# Designing a nanobody against a YraN family protein

The target is a YraN family protein: MVSRLRYFVGYFGELLVSIYLKLKFYNVIKRRFRCKLGEIDLIVSKKRELIFIEVKTSLFGKEVPISHFQCQSIINSSKYFLSKNLDFLDYSVRYDLCFLSLRRRPIYIKNAWIEQW

The starting nanobody, numbered sequentially along its chain: EVQLVESGGGLVQPGGSLRLSCAASGFTVEDEIMSWVRQAPGKGLEWIGRILPYGFINYNPSLKSLVTISRDNSKNTLYLQMNSLRAEDTATYYCAKSDDPIVDTSQPFAGLDYWGQGTTVTVSS

Predicted complex (target, then binder):
Amino acid sequence: MVSRLRYFVGYFGELLVSIYLKLKFYNVIKRRFRCKLGEIDLIVSKKRELIFIEVKTSLFGKEVPISHFQCQSIINSSKYFLSKNLDFLDYSVRYDLCFLSLRRRPIYIKNAWIEQW
Amino acid sequence: EVQLVESGGGLVQPGGSLRLSCAASGFTVEDEIMSWVRQAPGKGLEWIGRILPYGFINYNPSLKSLVTISRDNSKNTLYLQMNSLRAEDTATYYCAKSDDPIVDTSQPFAGLDYWGQGTTVTVSS
């Protein structure tokens, strides 16, 4: 039951971030992209920039948020996405991280990691 | 009132190590976006790194192998561990707090709203 609750909290957190970005005139390309190499929570674009976003939710704000392996998984999944969506090949690529919590203000990190880390 | 007090500076020999402290008051370090910045005599500011509430840490790539940022939430204190120090690491070291919940790591100085008075590190034989 707790894992189901965390799933729904993560889902609604991603939805809220997508709505916020739409209000800031980003195009939401895909939510919850999955492939053999991993998952990407949100894919958005603006001004020829393609942005891959990880959304971390925490009920109480004390979780350790992201590993090097998760960052690499997102990078690998983004390359797979681009291989199947050739219209974006000339876009610049950016990886963002968003932290949401019930007890803390949201934090949004632009350029949270780069491909050659 | 937000206050940041750096300490731990002093004279150190080349190759040595030093840990700087930033004692914070008026806010909880664990809950905020905190940075270390340095300024060598006669030079501009150089961003060292930042730590965010969820333990996410960004470093200046040129300094990443030489420094470690940490915090002790029970003491409300931010730390900068520096190793293998050289003469070019001689600088005044500042801690800084950001109020902006949007962080752009490509612009490391944006949004640094509160600064300490700094602590001076001199690396000399």

All structures and outcomes here are computed predictions, not laboratory measurements.

## Along the target's Arg104–Asn111 stretch

Round 1 applies Glu32Arg/Leu52Asp/Asn58Tyr to the starting design, our reference until something beats it. Binder Glu32 forms a salt bridge with target Arg105, Leu52 rests on target Ile109, and Asn58 grazes target Ala112 and Trp117. With these substitutions included, the binder is predicted to underperform the reference.

Tyr58 reaches target Ile109, but Asp52 hardly does, and binder Phe56 and Val103 lose contact with it. Arg32 sits near the target's positive Arg105. Repulsion and a charge beside hydrophobic surface are both plausible costs.

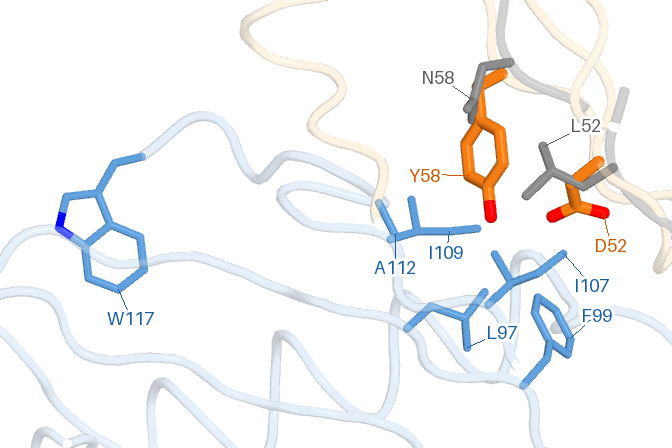
Asn58Tyr and Leu52Asp near target Phe99, Ile109 and Ala112, with old side chains gray, new ones orange and target residues blue. The close-ups each come from a single predicted structure, whose polar contacts are dashed; the discussion ignores those that don't recur across predictions.

Round 2 tries Asp104His in CDR3, where the aspartate lies against target Lys110 and hydrogen-bonds to target Asn111. The substitution renders the binder far less potent in predicted binding. Histidine keeps the lysine contact but gives up the hydrogen bond and the negative charge, either of which may matter.

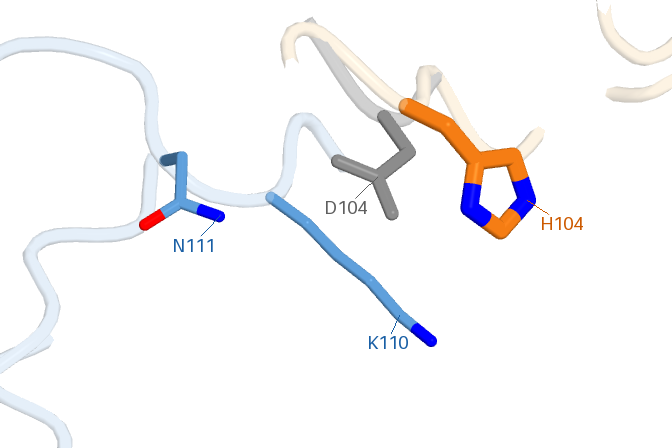
Asp104His beside target Lys110 and Asn111.

Round 3 makes Asp100Trp, replacing a CDR3 residue that only brushes target Arg105. The computed verdict is detrimental. Tryptophan makes no better contact, though framework Arg71 gains a salt bridge to target Glu63. The aspartate may offer a longer-range attraction to the target's arginine.

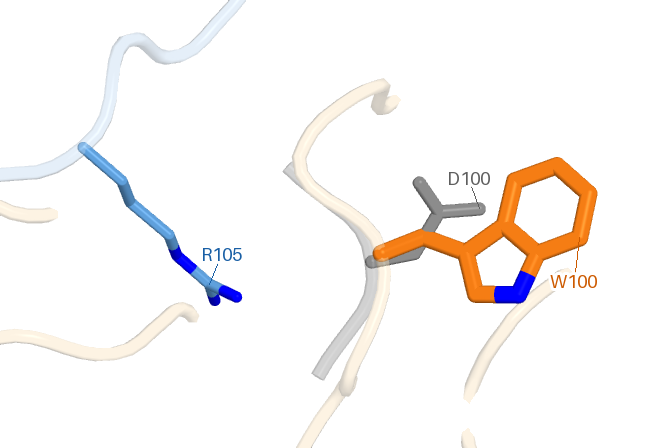
Asp100Trp near target Arg105.

Round 4 combines Asp31Tyr/Tyr54Leu/Asp104Glu. Binder Asp31 pairs with target Arg104, Tyr54 leans on target Phe99, Ser101 and Arg104, and Asp104 meets target Lys110 and Asn111. In this variant, the binder's predicted hold is much weaker. No reliable bound structure emerges, so contacts cannot explain the loss or assign the blame.

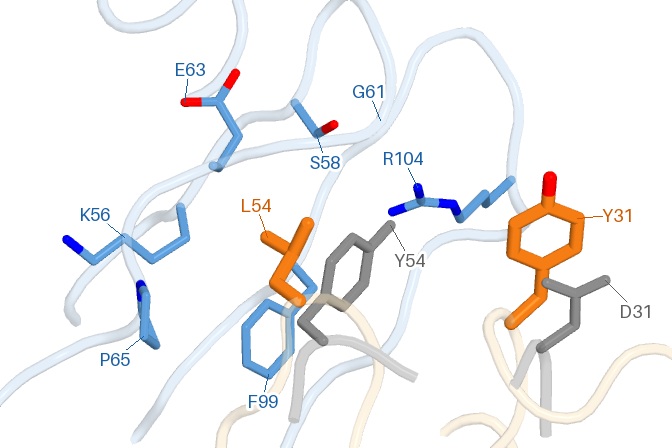
Tyr54Leu and Asp31Tyr with target Glu63, Phe99 and Arg104.

## The hydrophobic patch and nearby arginines

Round 5 tests Phe56Ile/Ile102Leu. In CDR2, Phe56 covers a hydrophobic patch of target Ile66, Leu97, Phe99 and Ile109, while binder Ile102 lies along target Lys110. As long as it carries this pair, the binder is expected to trail the reference.

Ile56 reaches only Ile66 and Phe99 of that patch, and Leu102 shifts to target Tyr108. Losing the broad ring is a likely cost, though its effect is not isolated.

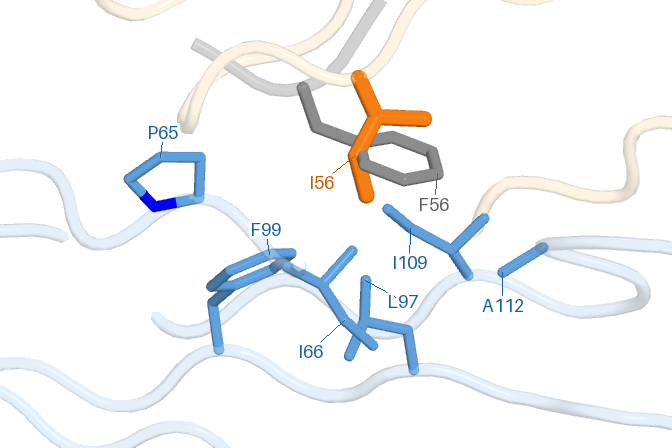
Phe56Ile among target Ile66, Leu97, Phe99 and Ile109.

Round 6 introduces Leu52Arg/Ser98Thr/Asp100Tyr. Binder Leu52 contacts target Ile109, while Ser98 and Asp100 skim target Arg105. The substitutions leave the binder with far weaker predicted binding. The complex cannot be modelled with confidence, so a mismatch between Arg52 and the hydrophobic patch is only a guess.

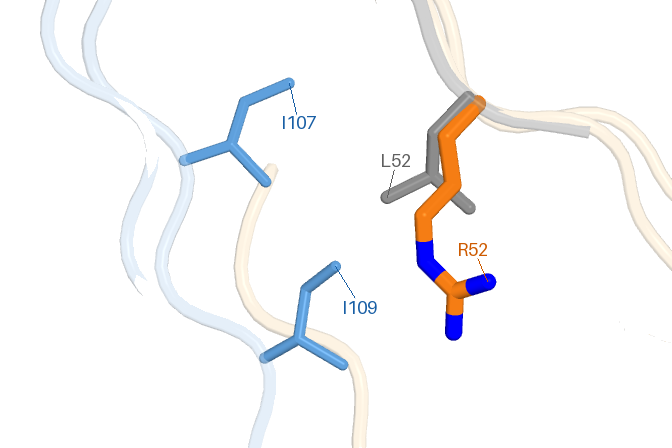
Leu52Arg with target Ile107 and Ile109.

Round 7 changes CDR1 with Asp31Phe/Ile33His, replacing the residues that form a salt bridge with target Arg104 and touch target Ile107. The predicted effect is inconsequential.

Phe31 lies against Arg104, His33 has no lasting partner, and binder Val103 picks up target Ile107. The new packing may offset what is lost. The pair is not kept.

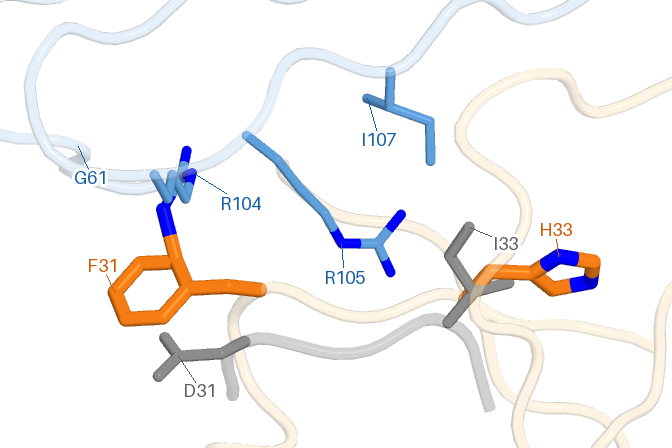
Asp31Phe and Ile33His near target Arg104, Arg105 and Ile107.

## The target strand between CDR2 and CDR3

Round 8 tries Ile102Asp, at the binder residue lying along target Lys110. In this variant, the modelled grip is weaker. Aspartate forms no salt bridge with the lysine and merely grazes target Tyr20 and Tyr108. The position seems to depend on nonpolar packing, even with a positive charge nearby.

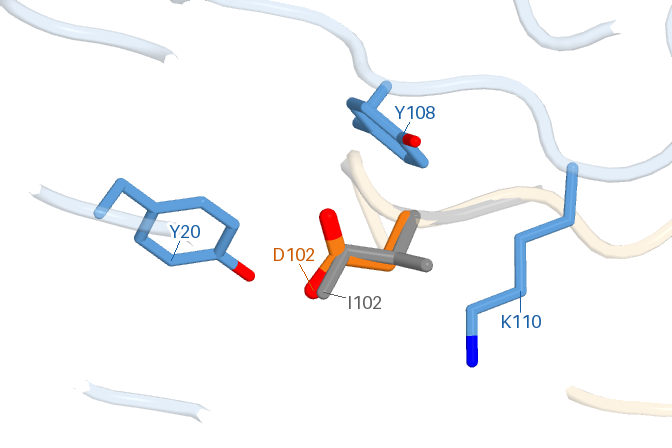
Ile102Asp with target Tyr20, Tyr108 and Lys110.

Round 9 makes Thr105Asn. The binder's threonine pairs backbone to backbone with target Lys110, also hydrogen-bonds to the backbones of target Lys110 and Asn111, and rests against the latter. With Thr105Asn included, the binder is predicted to outbind the reference, and it becomes the new one.

Asparagine keeps these contacts except the extra bond to Lys110, while binder Asn58 gains a hydrogen bond to the backbone of target Ala112. The local contacts do not explain the gain; the binder may settle a little differently.

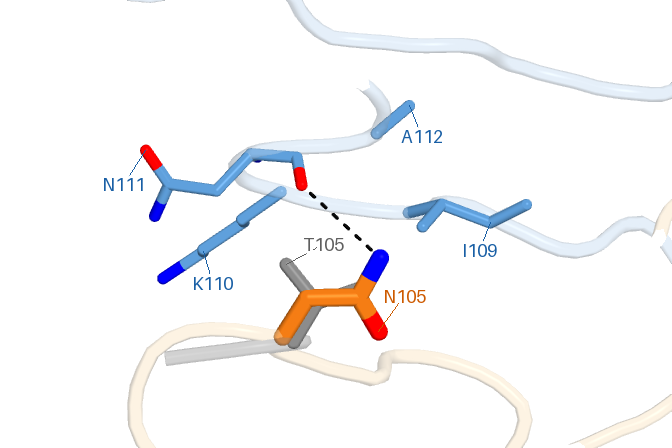
Thr105Asn beside target Lys110, Asn111 and Ala112.

Round 10 tests Leu52Ile/Phe56Tyr/Pro101Trp. Binder Leu52 touches target Ile109, Phe56 covers the hydrophobic patch and target Ala112, and Pro101 meets target Arg105 while pairing with the backbone of target Tyr108. The substitutions render the binder more potent in predicted binding, and all enter the reference.

Ile52 moves onto target Phe99 and Ile107. Tyr56 retains the patch and hydrogen-bonds to the backbone of target Ala112. Trp101 keeps the backbone pairing and spreads across target Tyr20, Pro106, Ile107 and Tyr108. Both the packing and the added bond could contribute.

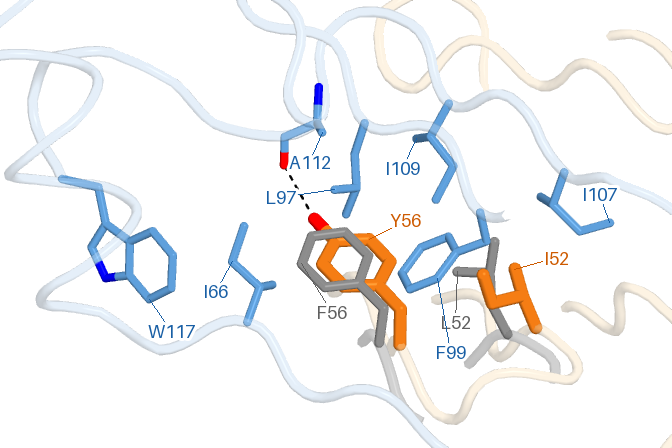
Phe56Tyr and Leu52Ile among target Leu97, Phe99, Ile107, Ile109 and Ala112.

Round 11 applies Ile52Leu/Trp101Gly/Gln107Asn. Binder Ile52 and Trp101 make the contacts just described, and Gln107 has no regular partner. The computed verdict is unfavorable.

Leu52 returns to target Ile109, Gly101 retains only the backbone bond, and Asn107 stays unengaged. Binder Glu30 and Tyr54 also lose hydrogen bonds. Reduced packing and a floppier CDR3 are reasonable suspects.

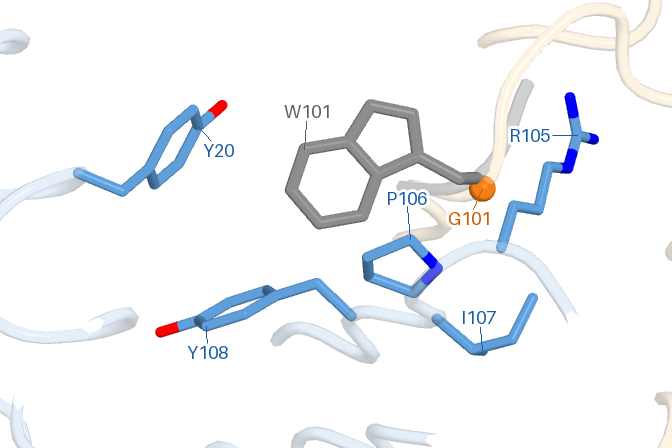
Trp101Gly with target Tyr20, Pro106, Ile107 and Tyr108.

Round 12 tries Asp104Arg, at the aspartate that meets target Lys110 and Asn111. Here the binder's predicted hold is weaker. Arginine brings a positive charge near the lysine, and both this position and binder Ser106 lose hydrogen bonds to Asn111. Together with the histidine result, this suggests a preference for aspartate's charge and bonding geometry.

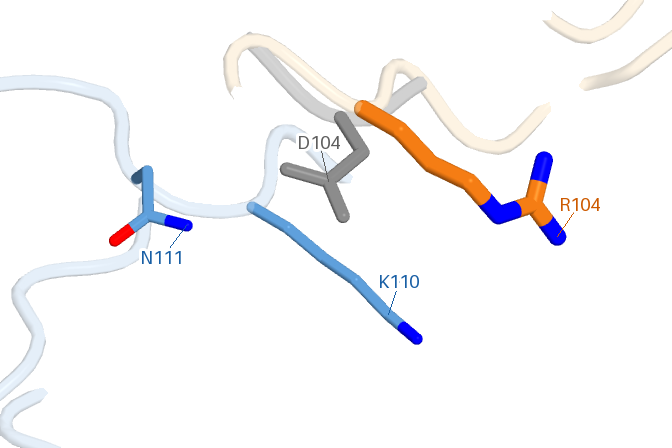
Asp104Arg beside target Lys110 and Asn111.

Round 13 makes Tyr56Gly, where the tyrosine spans the hydrophobic patch and bonds to target Ala112. As long as glycine sits there, the binder is expected to fall short of the reference. Gly56 makes no sustained contact, and binder Ile52 loses target Ile107. As with Phe56Ile, the result suggests that the patch suits an aromatic ring.

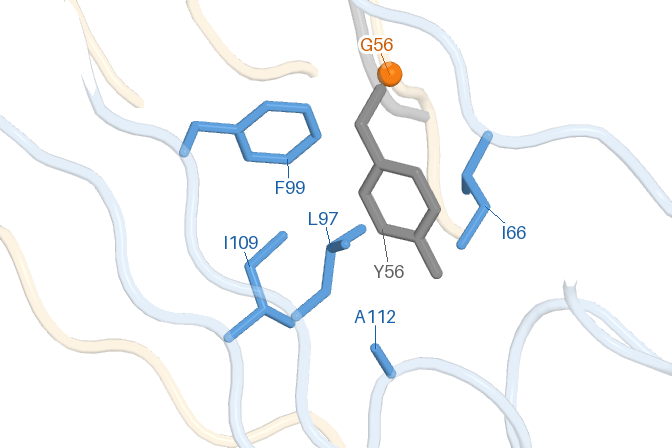
Tyr56Gly with target Ile66, Leu97, Phe99, Ile109 and Ala112.

Round 14 tests Trp101Val, replacing the ring that covers target Tyr20 and Pro106 through Tyr108. The substitution leaves predicted binding about the same, and the reference keeps tryptophan.

Valine touches target Arg105 and Ile107 and preserves the backbone bond to target Tyr108. A modest hydrophobic side chain apparently suffices, so the tryptophan's wide footprint may overstate its contribution.

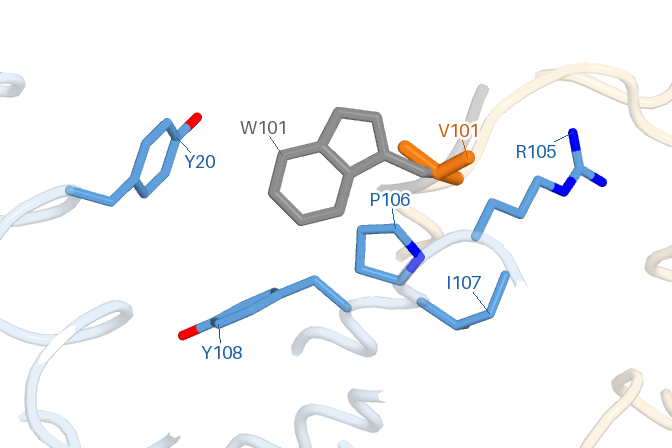
Trp101Val near target Tyr20, Arg105, Ile107 and Tyr108.

## Around the flanking target loops

Round 15 combines Ile33Arg/Asn105Tyr/Ser106Gly. Binder Ile33 rests on target Ile107, Asn105 bonds to the backbones of target Lys110 and Asn111, and Ser106 also bonds to Asn111. The predicted effect is strongly detrimental.

Tyr105 keeps the backbone pairing and contacts target Ile109, Asn111, Ala112 and Ile114, but neither it nor Gly106 hydrogen-bonds to Asn111. Arg33 still touches Ile107 but approaches target Arg105. Repulsion and lost bonds probably outweigh the added packing.

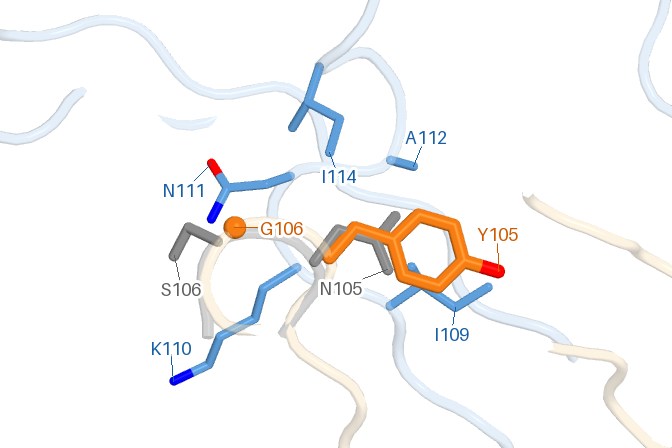
Asn105Tyr and Ser106Gly near target Lys110, Asn111 and Ile114.

Round 16 introduces Pro53Ala/Asn58Ala in CDR2. Pro53 sits against target Arg104 and Ile107, and Asn58 only skims target Ala112. In this variant, the predicted hold is stronger, and it becomes the reference.

Ala53 keeps just the Arg104 contact, Ala58 has no consistent partner, and binder Tyr56 trades packing against target Ile66 for Ala112. These contacts offer no clear explanation, though smaller residues may let the loop seat more comfortably.

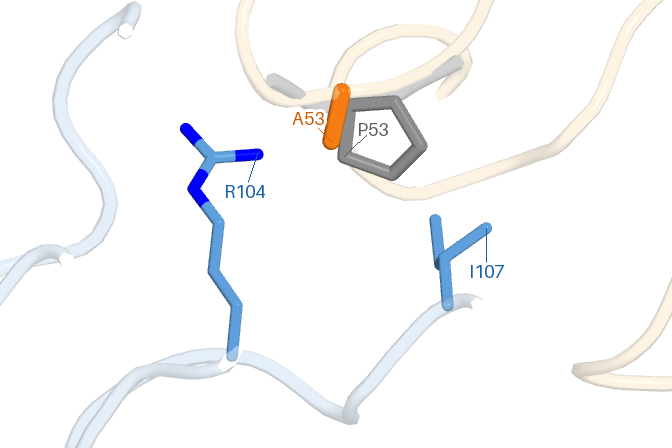
Pro53Ala beside target Arg104 and Ile107.

Round 17 applies Asp31Ile/Ile102Gly. Binder Asp31 forms its salt bridge with target Arg104, and Ile102 contacts target Tyr108 and Lys110. With this pair included, the binder is predicted to underperform the reference.

Both new residues make only glancing contact, and binder Glu30, Ile33 and Ile52 lose interactions too. Since round 7 tolerates losing that salt bridge, position 102 may be the larger cost, but the two are not separated here.

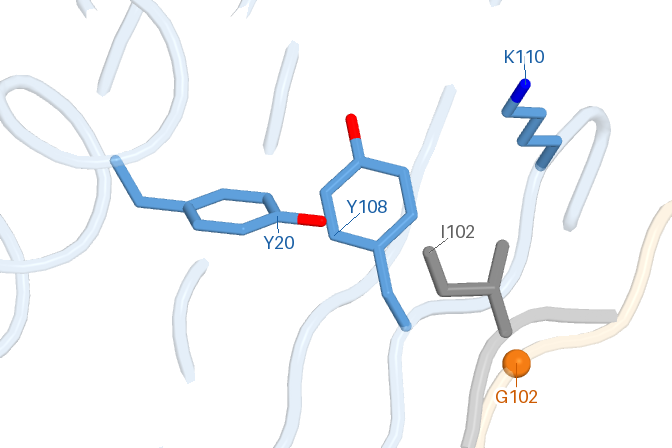
Ile102Gly with target Tyr20, Tyr108 and Lys110.

## The whole interface

The best design comes from round 16 and carries Leu52Ile/Pro53Ala/Phe56Tyr/Asn58Ala/Pro101Trp/Thr105Asn. It is predicted to bind far better than the start, with a confidently modelled interface.

Its sequence: EVQLVESGGGLVQPGGSLRLSCAASGFTVEDEIMSWVRQAPGKGLEWIGRIIAYGYIAYNPSLKSLVTISRDNSKNTLYLQMNSLRAEDTATYYCAKSDDWIVDNSQPFAGLDYWGQGTTVTVSS

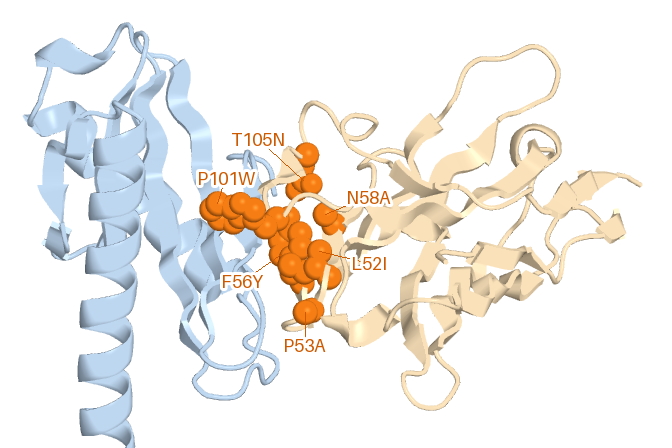
The final complex, with the target pale blue, the binder pale orange and side chains that differ from the start as orange spheres.

The predictions favor a CDR3 whose positions 101, 103 and 105 pair with the backbone of target Tyr108 and Lys110. Along that loop, they favor tryptophan or valine at 101, isoleucine at 102, and Asp104 and Asn105 to hydrogen-bond with target Asn111.

In CDR2, they favor an aromatic residue at 56 and a nonpolar one at 52 over the patch around target Phe99 and Ile109, with Tyr54 alongside and alanines at 53 and 58, tested only together. In CDR1, acidic residues at 30 to 32 complement target Arg104 and Arg105, although Asp31 appears replaceable in at least one combination.

They disfavor removing the ring at binder position 56, putting aspartate at 102 or tryptophan at 100, and replacing Asp104. Less certainly, because these come in combinations, they also disfavor a charge at 52 and arginine at 32 or 33, close to the target's Arg105.